Designing a minibinder for an MmcQ/YjbR family protein

This site on an MmcQ/YjbR family DNA-binding protein from Actinomycetota poses a mixed chemical problem. Tyrosines, histidines, a tryptophan and a methionine lie among lysines and arginines, so a binder meets both surfaces that can be buried and charges that are costly to take out of water.

Target sequence: MSSDDDVRRLALALPETEERTAYGTPAFYVGKKMFARFHDQPGVLVCWRADLGEREALLQGEPEAFFTTPHYDGHPSVLVRLEAVSTARLGEVLQEAWRARATKRILRDADADADADTDTDTD

Starting binder, 72 residues: QQQQAAAAGLTPAEAQRPLEYIKQEIEENPDAPLEEIDELLLAFEDVPRSVLRQQRLVLKRYLEAAARRRAQ

Here is the predicted structure of the unmutated complex.
């Protein structure tokens, strides 16, 4: 299904996103905010959600792919089993995490760029 | 605090790893918002949340001091 390389490819395609290695753990930042990071367990990604309701929906609805541990209790995140998600699903989950952590300016600039592309004159 | 770390099977040195590493990060980037210190603490998955919460108080003061030194 998905791999660490798929995570990097999909995350780094998002606007203003960079990978940082902090204390031996690679993580992905939008601006100054972390929105995903590799877990110490291989093949597992920690991925932010917009709120605890979204977190619970994934945990209940897709338990093969999404789980958590007591360490993350009360934190708006899910742990993702990369082998259990398609790259299409992983891309959605990463984009949602990115949107949850991006500033209003970053979101506005990304939305404006999408709108500008639709006005292109095609002769 | 050491009782909670010992109940989780950590030595005092292992329990202090988050303080050691995050202080270095603060010195290299004293502009870091406190919110990101919280996320760095949470990345230490073998350290109990109660220990991390106590260390957060120390790191908040450390960040404030580092920011003051930079502002000179």
């Amino acid at each position: 299904m998905s791999s660490d390389d798929d995570v990097r490819r999909l995350a780094l395609a998002l606007p203003e996103t960079e990978e940082r290695t902090a204390y031996g753990t690679p993580a992905f930042y939008v601006g100054k905010k972390m929105f995903a990071r590799f877990h110490d367990q291989p093949g597992v990604l920690v991925c932010w959600r917009a709120d605890l309701g979204e977190r619970e929906a994934l945990l209940q609805g897709e338990p093969e792919a999404f789980f958590t541990t007591p360490h993350y209790d009360g934190h708006p995140s899910v742990l993702v089993r990369l082998e259990a998600v398609s790259t299409a699903r992983l891309g959605e989950v990463l984009q949602e995490a990115w949107r949850a952590r991006a500033t209003k300016r970053i979101l506005r600039d990304a939305d404006a760029d999408a709108d500008a592309d639709t006005d292109t004159d095609t002769d | 605090q050491q009782q909670q770390a010992a109940a989780a099977g950590l030595t005092p040195a292992e329990a202090q790893r988050p303080l050691e590493y995050i202080k270095q990060e603060i010195e290299e980037n004293p502009d870091a918002p406190l919110e990101e210190i919280d996320e760095l603490l949470l990345a230490f998955e073998d350290v109990p949340r109660s220990v991390l919460r106590q260390q957060r108080l120390v790191l908040k003061r450390y960040l404030e001091a580092a920011a003051r030194r930079r502002a000179q």

All structures and outcomes here are computed rather than measured. Each mutant is made from, and compared with, the best binder so far, called the incumbent.

In predicted binding, is Y21W/E39W an improvement or a regression over the starting design?

Prediction: Neither; it performs on par. Binder position 21 trades its contacts with target Tyr23 for packing on Ala22. Position 39 loses a salt bridge to target Arg101 and a hydrogen bond to His75, but keeps Trp48 and reaches Ser77. New packing may offset the lost polar bonds. The start remains the incumbent.

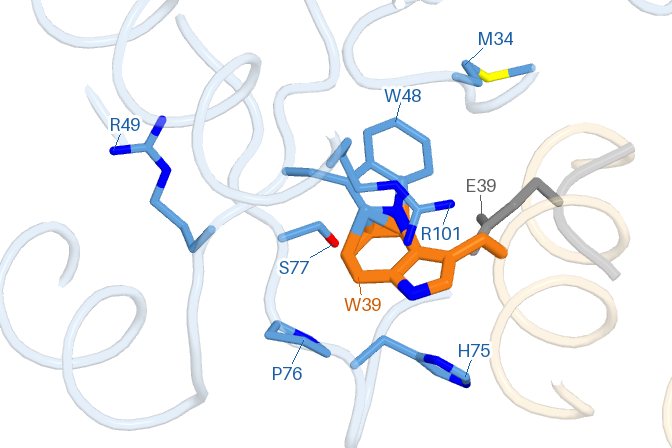
E39W is shown near target Trp48, His75 and Arg101, with the old side chain gray, the new one orange and target residues blue. These views use one predicted model apiece and draw its polar contacts as dashes; the text follows the consensus of the predictions, so the two can differ.

Can E25I be regarded as beneficial for modelled engagement of the target?

Prediction: No, it is inconsequential. In helix 2, binder Glu25 only grazes target Tyr23, and isoleucine makes no lasting contact, so little seems to be at stake.

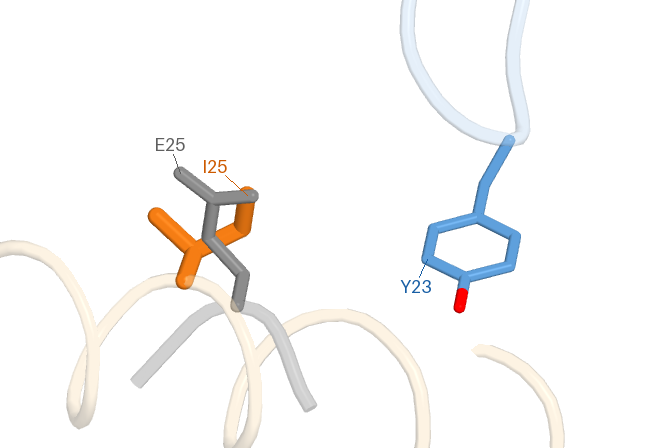
E25I is shown beside target Tyr23.

Is R49N expected to bind better than, worse than or the same as the incumbent?

Prediction: The same. From helix 4, binder Arg49 hydrogen-bonds to the backbone of target His71 and Asp73. The shorter asparagine still bonds to His71, which may be enough.

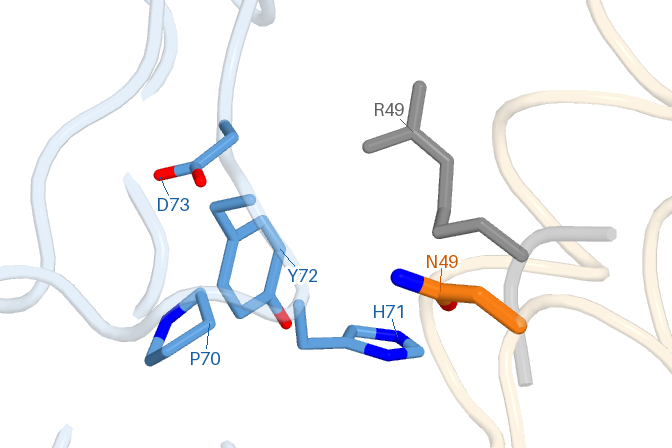
R49N is shown with target Pro70 through Asp73.

Where does Q24L stand relative to the incumbent in predicted binding?

Prediction: Level with it. Binder Gln24, in helix 2, merely brushes target Tyr23, and leucine finds no steady partner for its nonpolar surface.

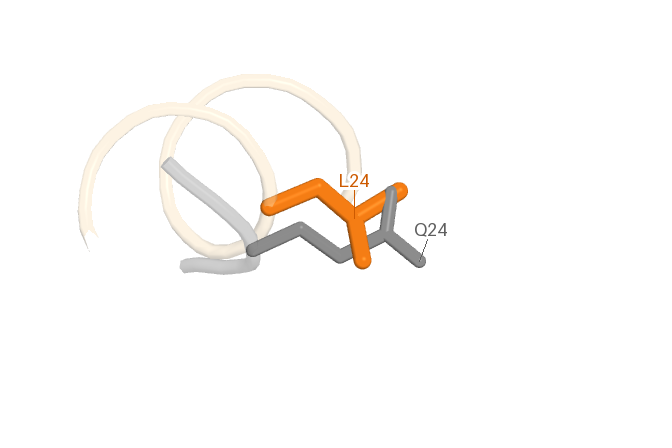
Q24L is shown with no target residue close enough to draw.

Is L42Q an improvement or a regression in computed binding?

Prediction: A regression. In helix 3, binder Leu42 rests against target His71, Tyr72 and His75, while its backbone hydrogen-bonds to His71. With glutamine, the binder cannot be placed reliably, suggesting that these rings prefer a nonpolar neighbor.

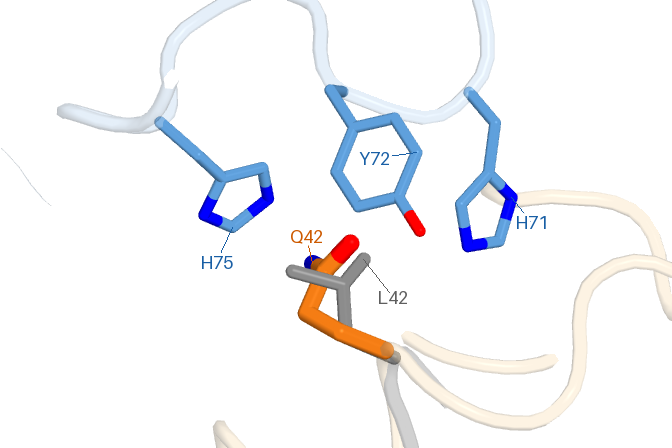
L42Q is shown among target His71, Tyr72 and His75.

Does L52V benefit predicted engagement of the target?

Prediction: No, it is detrimental. Binder Leu52 scarcely reaches target His71, yet the mutant has no dependable bound arrangement. The contacts do not explain this, though valine's branching near the backbone may suit helix 4 poorly.

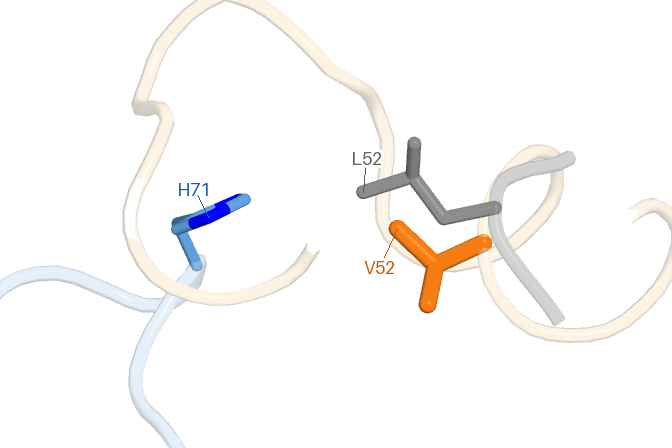
L52V is shown beside target His71.

Is modelled binding better, worse or the same with E36Q?

Prediction: The same. In helix 3, binder Glu36 lies against target Lys32 and Lys33, bonds to the Met34 backbone and pairs with Arg101. Neutral glutamine only skims target Arg20 and Lys32, so even a well-connected residue can apparently be spared.

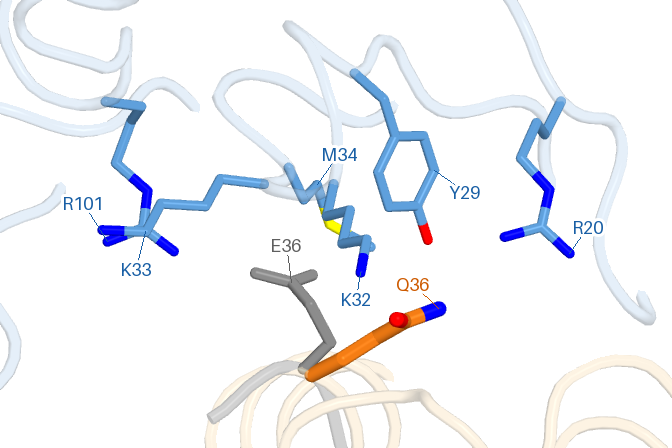
E36Q is shown near target Lys32, Lys33, Met34 and Arg101.

Where does A43M place against the incumbent in predicted binding?

Prediction: Far ahead. In helix 3, binder Ala43 touches only target Arg37, whereas methionine also reaches Ala22, Tyr23 and Thr25. Its long, flexible side chain probably fills space that alanine leaves empty. Binder Arg17 and Tyr21 gain hydrogen bonds to target Tyr23, although binder Glu45 loses its salt bridge to target Arg37. This mutant becomes the incumbent.

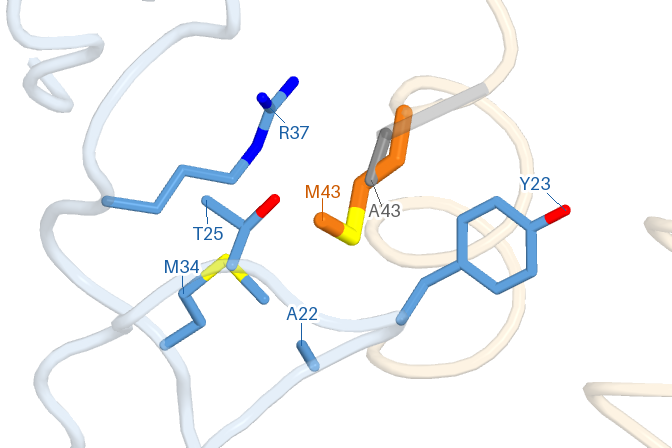
A43M is shown among target Ala22, Tyr23, Thr25, Met34 and Arg37.

For computed binding, is L52K an improvement or a regression?

Prediction: A regression. Lysine, like leucine, hardly meets target His71. The harm may be indirect, since contacts disappear elsewhere, including binder Met43 with target Thr25 and binder Glu36 with the target Met34 backbone.

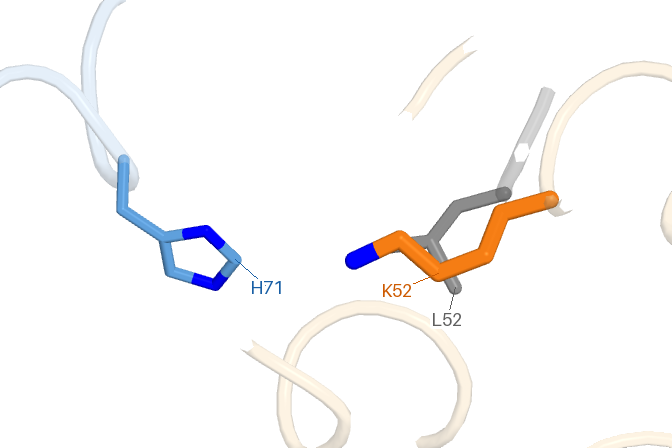
L52K is shown beside target His71.

Can R17I be considered beneficial for predicted binding?

Prediction: No, it is strongly detrimental. Isoleucine cannot make the hydrogen bond that binder Arg17, in helix 2, offers target Tyr23. No convincing complex emerges, so that bond may help seat the helix.

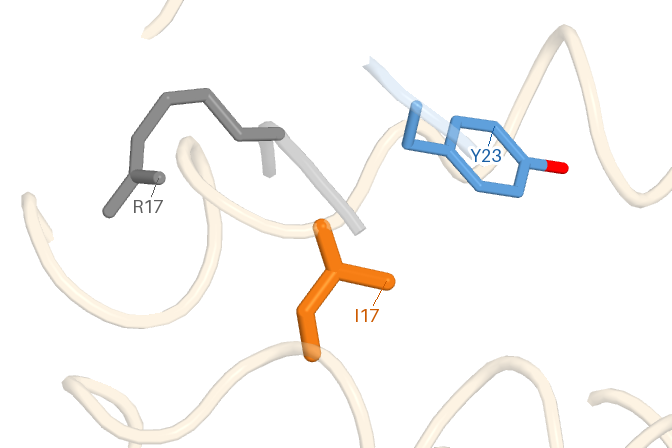
R17I is shown beside target Tyr23.

Is L40T/M43N predicted to bind better, worse or the same?

Prediction: Far worse. Binder Leu40 lightly touches target Ala22, Tyr29 and Met34, next to the patch covered by binder Met43. Both positions become smaller and more polar, and the binder's placement turns uncertain. Lost nonpolar packing is a plausible cause, but neither change is isolated.

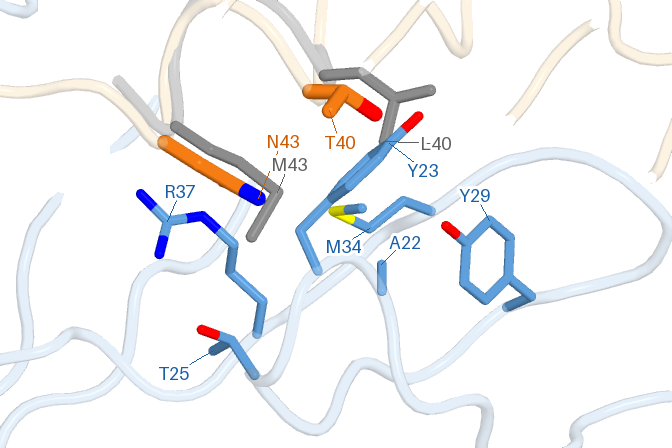
L40T/M43N is shown with target Ala22, Tyr23, Thr25, Tyr29, Met34 and Arg37.

Where does Y21V/E45M stand in modelled binding?

Prediction: Far behind the incumbent. Binder Tyr21 hydrogen-bonds to the target Tyr23 backbone, and the binder's loop residue Glu45 bonds to target His39 and Tyr72. The nonpolar replacements cannot reproduce those bonds, and the mutant has no trustworthy fit. Either change or both could be responsible.

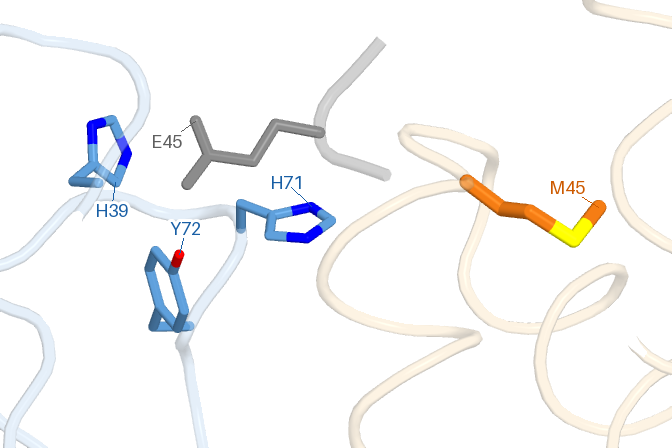
E45M, laid onto the earlier design's pose, is shown with target His39, His71 and Tyr72.

Is E36D/F44Y an improvement or a regression in expected binding?

Prediction: A large regression. The binder's acid near target Lys32 and Arg101 shortens, its loop ring against target Tyr23 gains a hydroxyl, and no reliable complex results. The earlier tolerance of E36Q casts suspicion on the hydroxyl, but aspartate could cause trouble of its own.

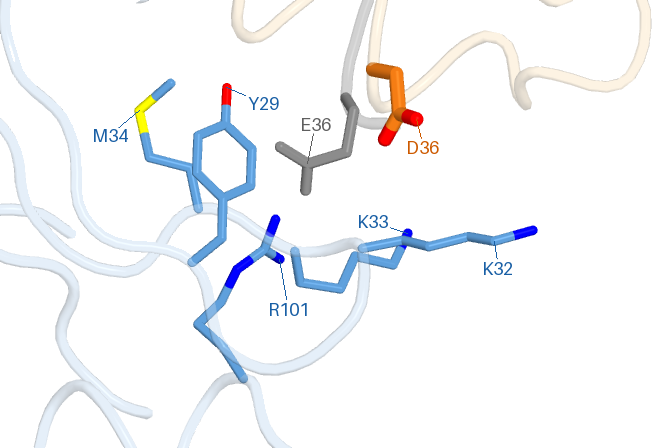
E36D is shown near target Lys32, Lys33, Met34 and Arg101.

Is Y21F/P33Y beneficial for modelled engagement of the target?

Prediction: No, it is detrimental. Binder Phe21 lies against target Ala22 and Tyr23 but, lacking a hydroxyl, loses the bond to the Tyr23 backbone. In a binder loop, Pro33 touches target Lys32, whereas tyrosine finds no lasting contact. Both losses may contribute.

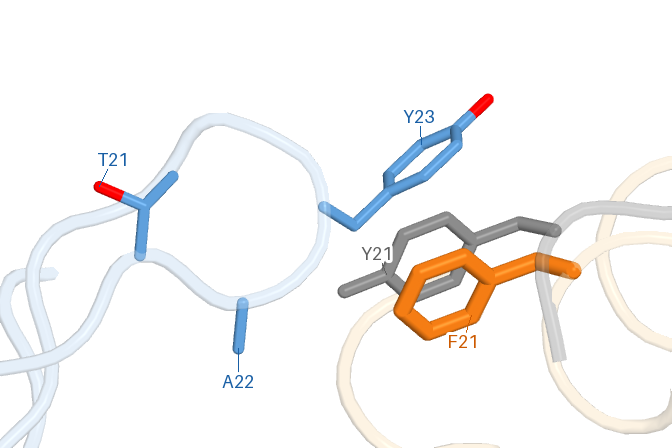
Y21F is shown with target Thr21, Ala22 and Tyr23.

Does P33D make predicted binding better, worse or the same?

Prediction: Better. Binder position 33 exchanges packing on target Lys32 for a salt bridge with Lys33, and a negative charge likely suits this pair of lysines. Meanwhile, binder Glu39 shifts from target Trp48 to Met34. The new incumbent carries P33D/A43M.

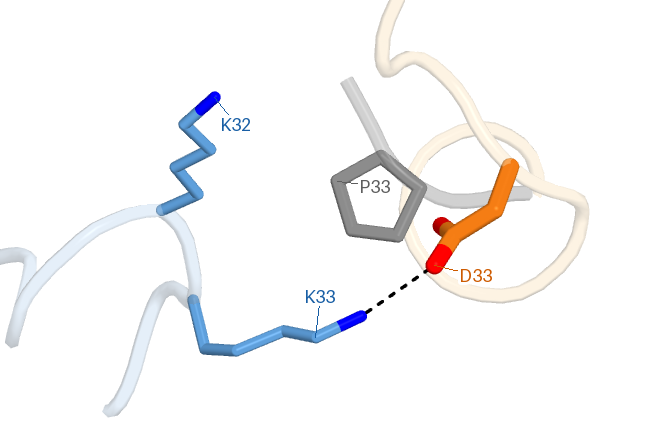
P33D is shown beside target Lys32 and Lys33.

Where does E39D/M43F stand against the incumbent in computed binding?

Prediction: Ahead. The binder's shorter Asp39 keeps the salt bridge to target Arg101 and leaves Met34 to pack against and hydrogen-bond with Trp48. Binder Phe43 retains methionine's partners and adds target Met34. The ring may fill this patch more fully, though the credit cannot be divided. Both changes join P33D in the incumbent.

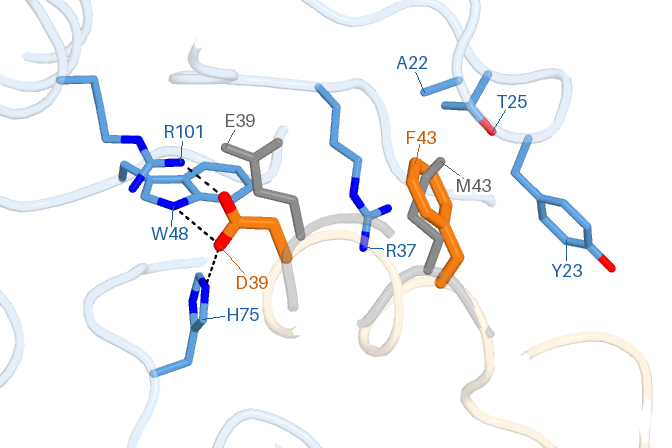
E39D/M43F is shown with target Ala22, Tyr23, Thr25, Arg37, Trp48 and Arg101.

In predicted binding, is D39L/L52M an improvement or a regression?

Prediction: A regression. Binder Leu39 touches target Met34, Trp48 and Arg101 but gives up the acid's hydrogen bond and salt bridge, while binder Met52 settles against target His71. Salt bridges from binder Asp31 and Glu35 to the target lysines also vanish. The added packing may not repay these losses, although either change could be at fault.

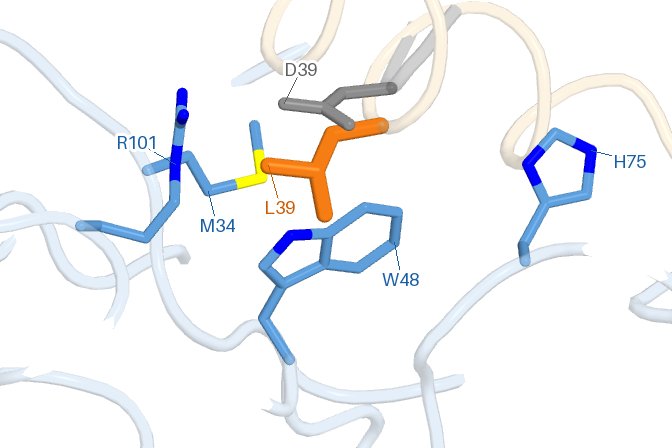
D39L is shown among target Met34, Trp48, His75 and Arg101.

The best design overall carries P33D/E39D/A43F. It is predicted to bind far better than the start, and its interface is modelled with confidence.

Final sequence: QQQQAAAAGLTPAEAQRPLEYIKQEIEENPDADLEEIDDLLLFFEDVPRSVLRQQRLVLKRYLEAAARRRAQ

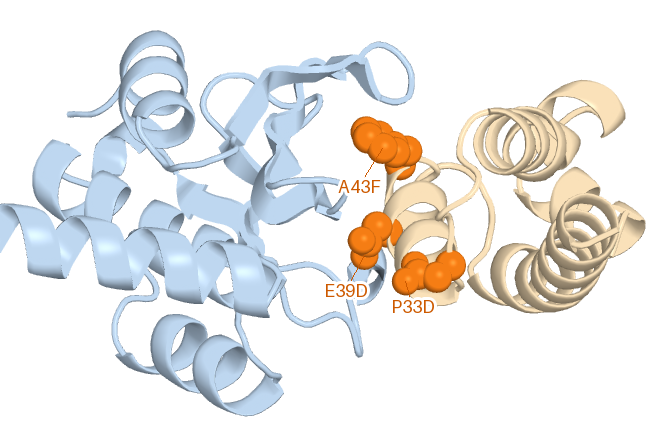
The whole final complex is shown with the target pale blue, the binder pale orange and side chains that differ from the start as orange spheres.

The predictions favor a large nonpolar side chain, methionine or phenylalanine, at binder position 43, covering target Ala22, Tyr23, Thr25 and Arg37. Beside it, they favor binder Leu42 against target Tyr72 and His75. Binder Arg17 supplies a hydrogen bond to target Tyr23. Binder Tyr21 and Phe44 also meet that tyrosine, and binder Glu45 bonds to target His39 and Tyr72, though the case for keeping these three rests on paired changes.

Toward target Lys33 and Arg101, the predictions favor aspartate at binder position 33 and, less certainly, an acid at 39, where tryptophan is tolerated in one pairing. The single changes tried at binder positions 24, 25, 36 and 49 make little difference. What the predictions discourage is placing polar amides at 42 or probably 43, removing the hydrogen-bonding side chain at 17, and replacing Leu52 merely because it seems peripheral.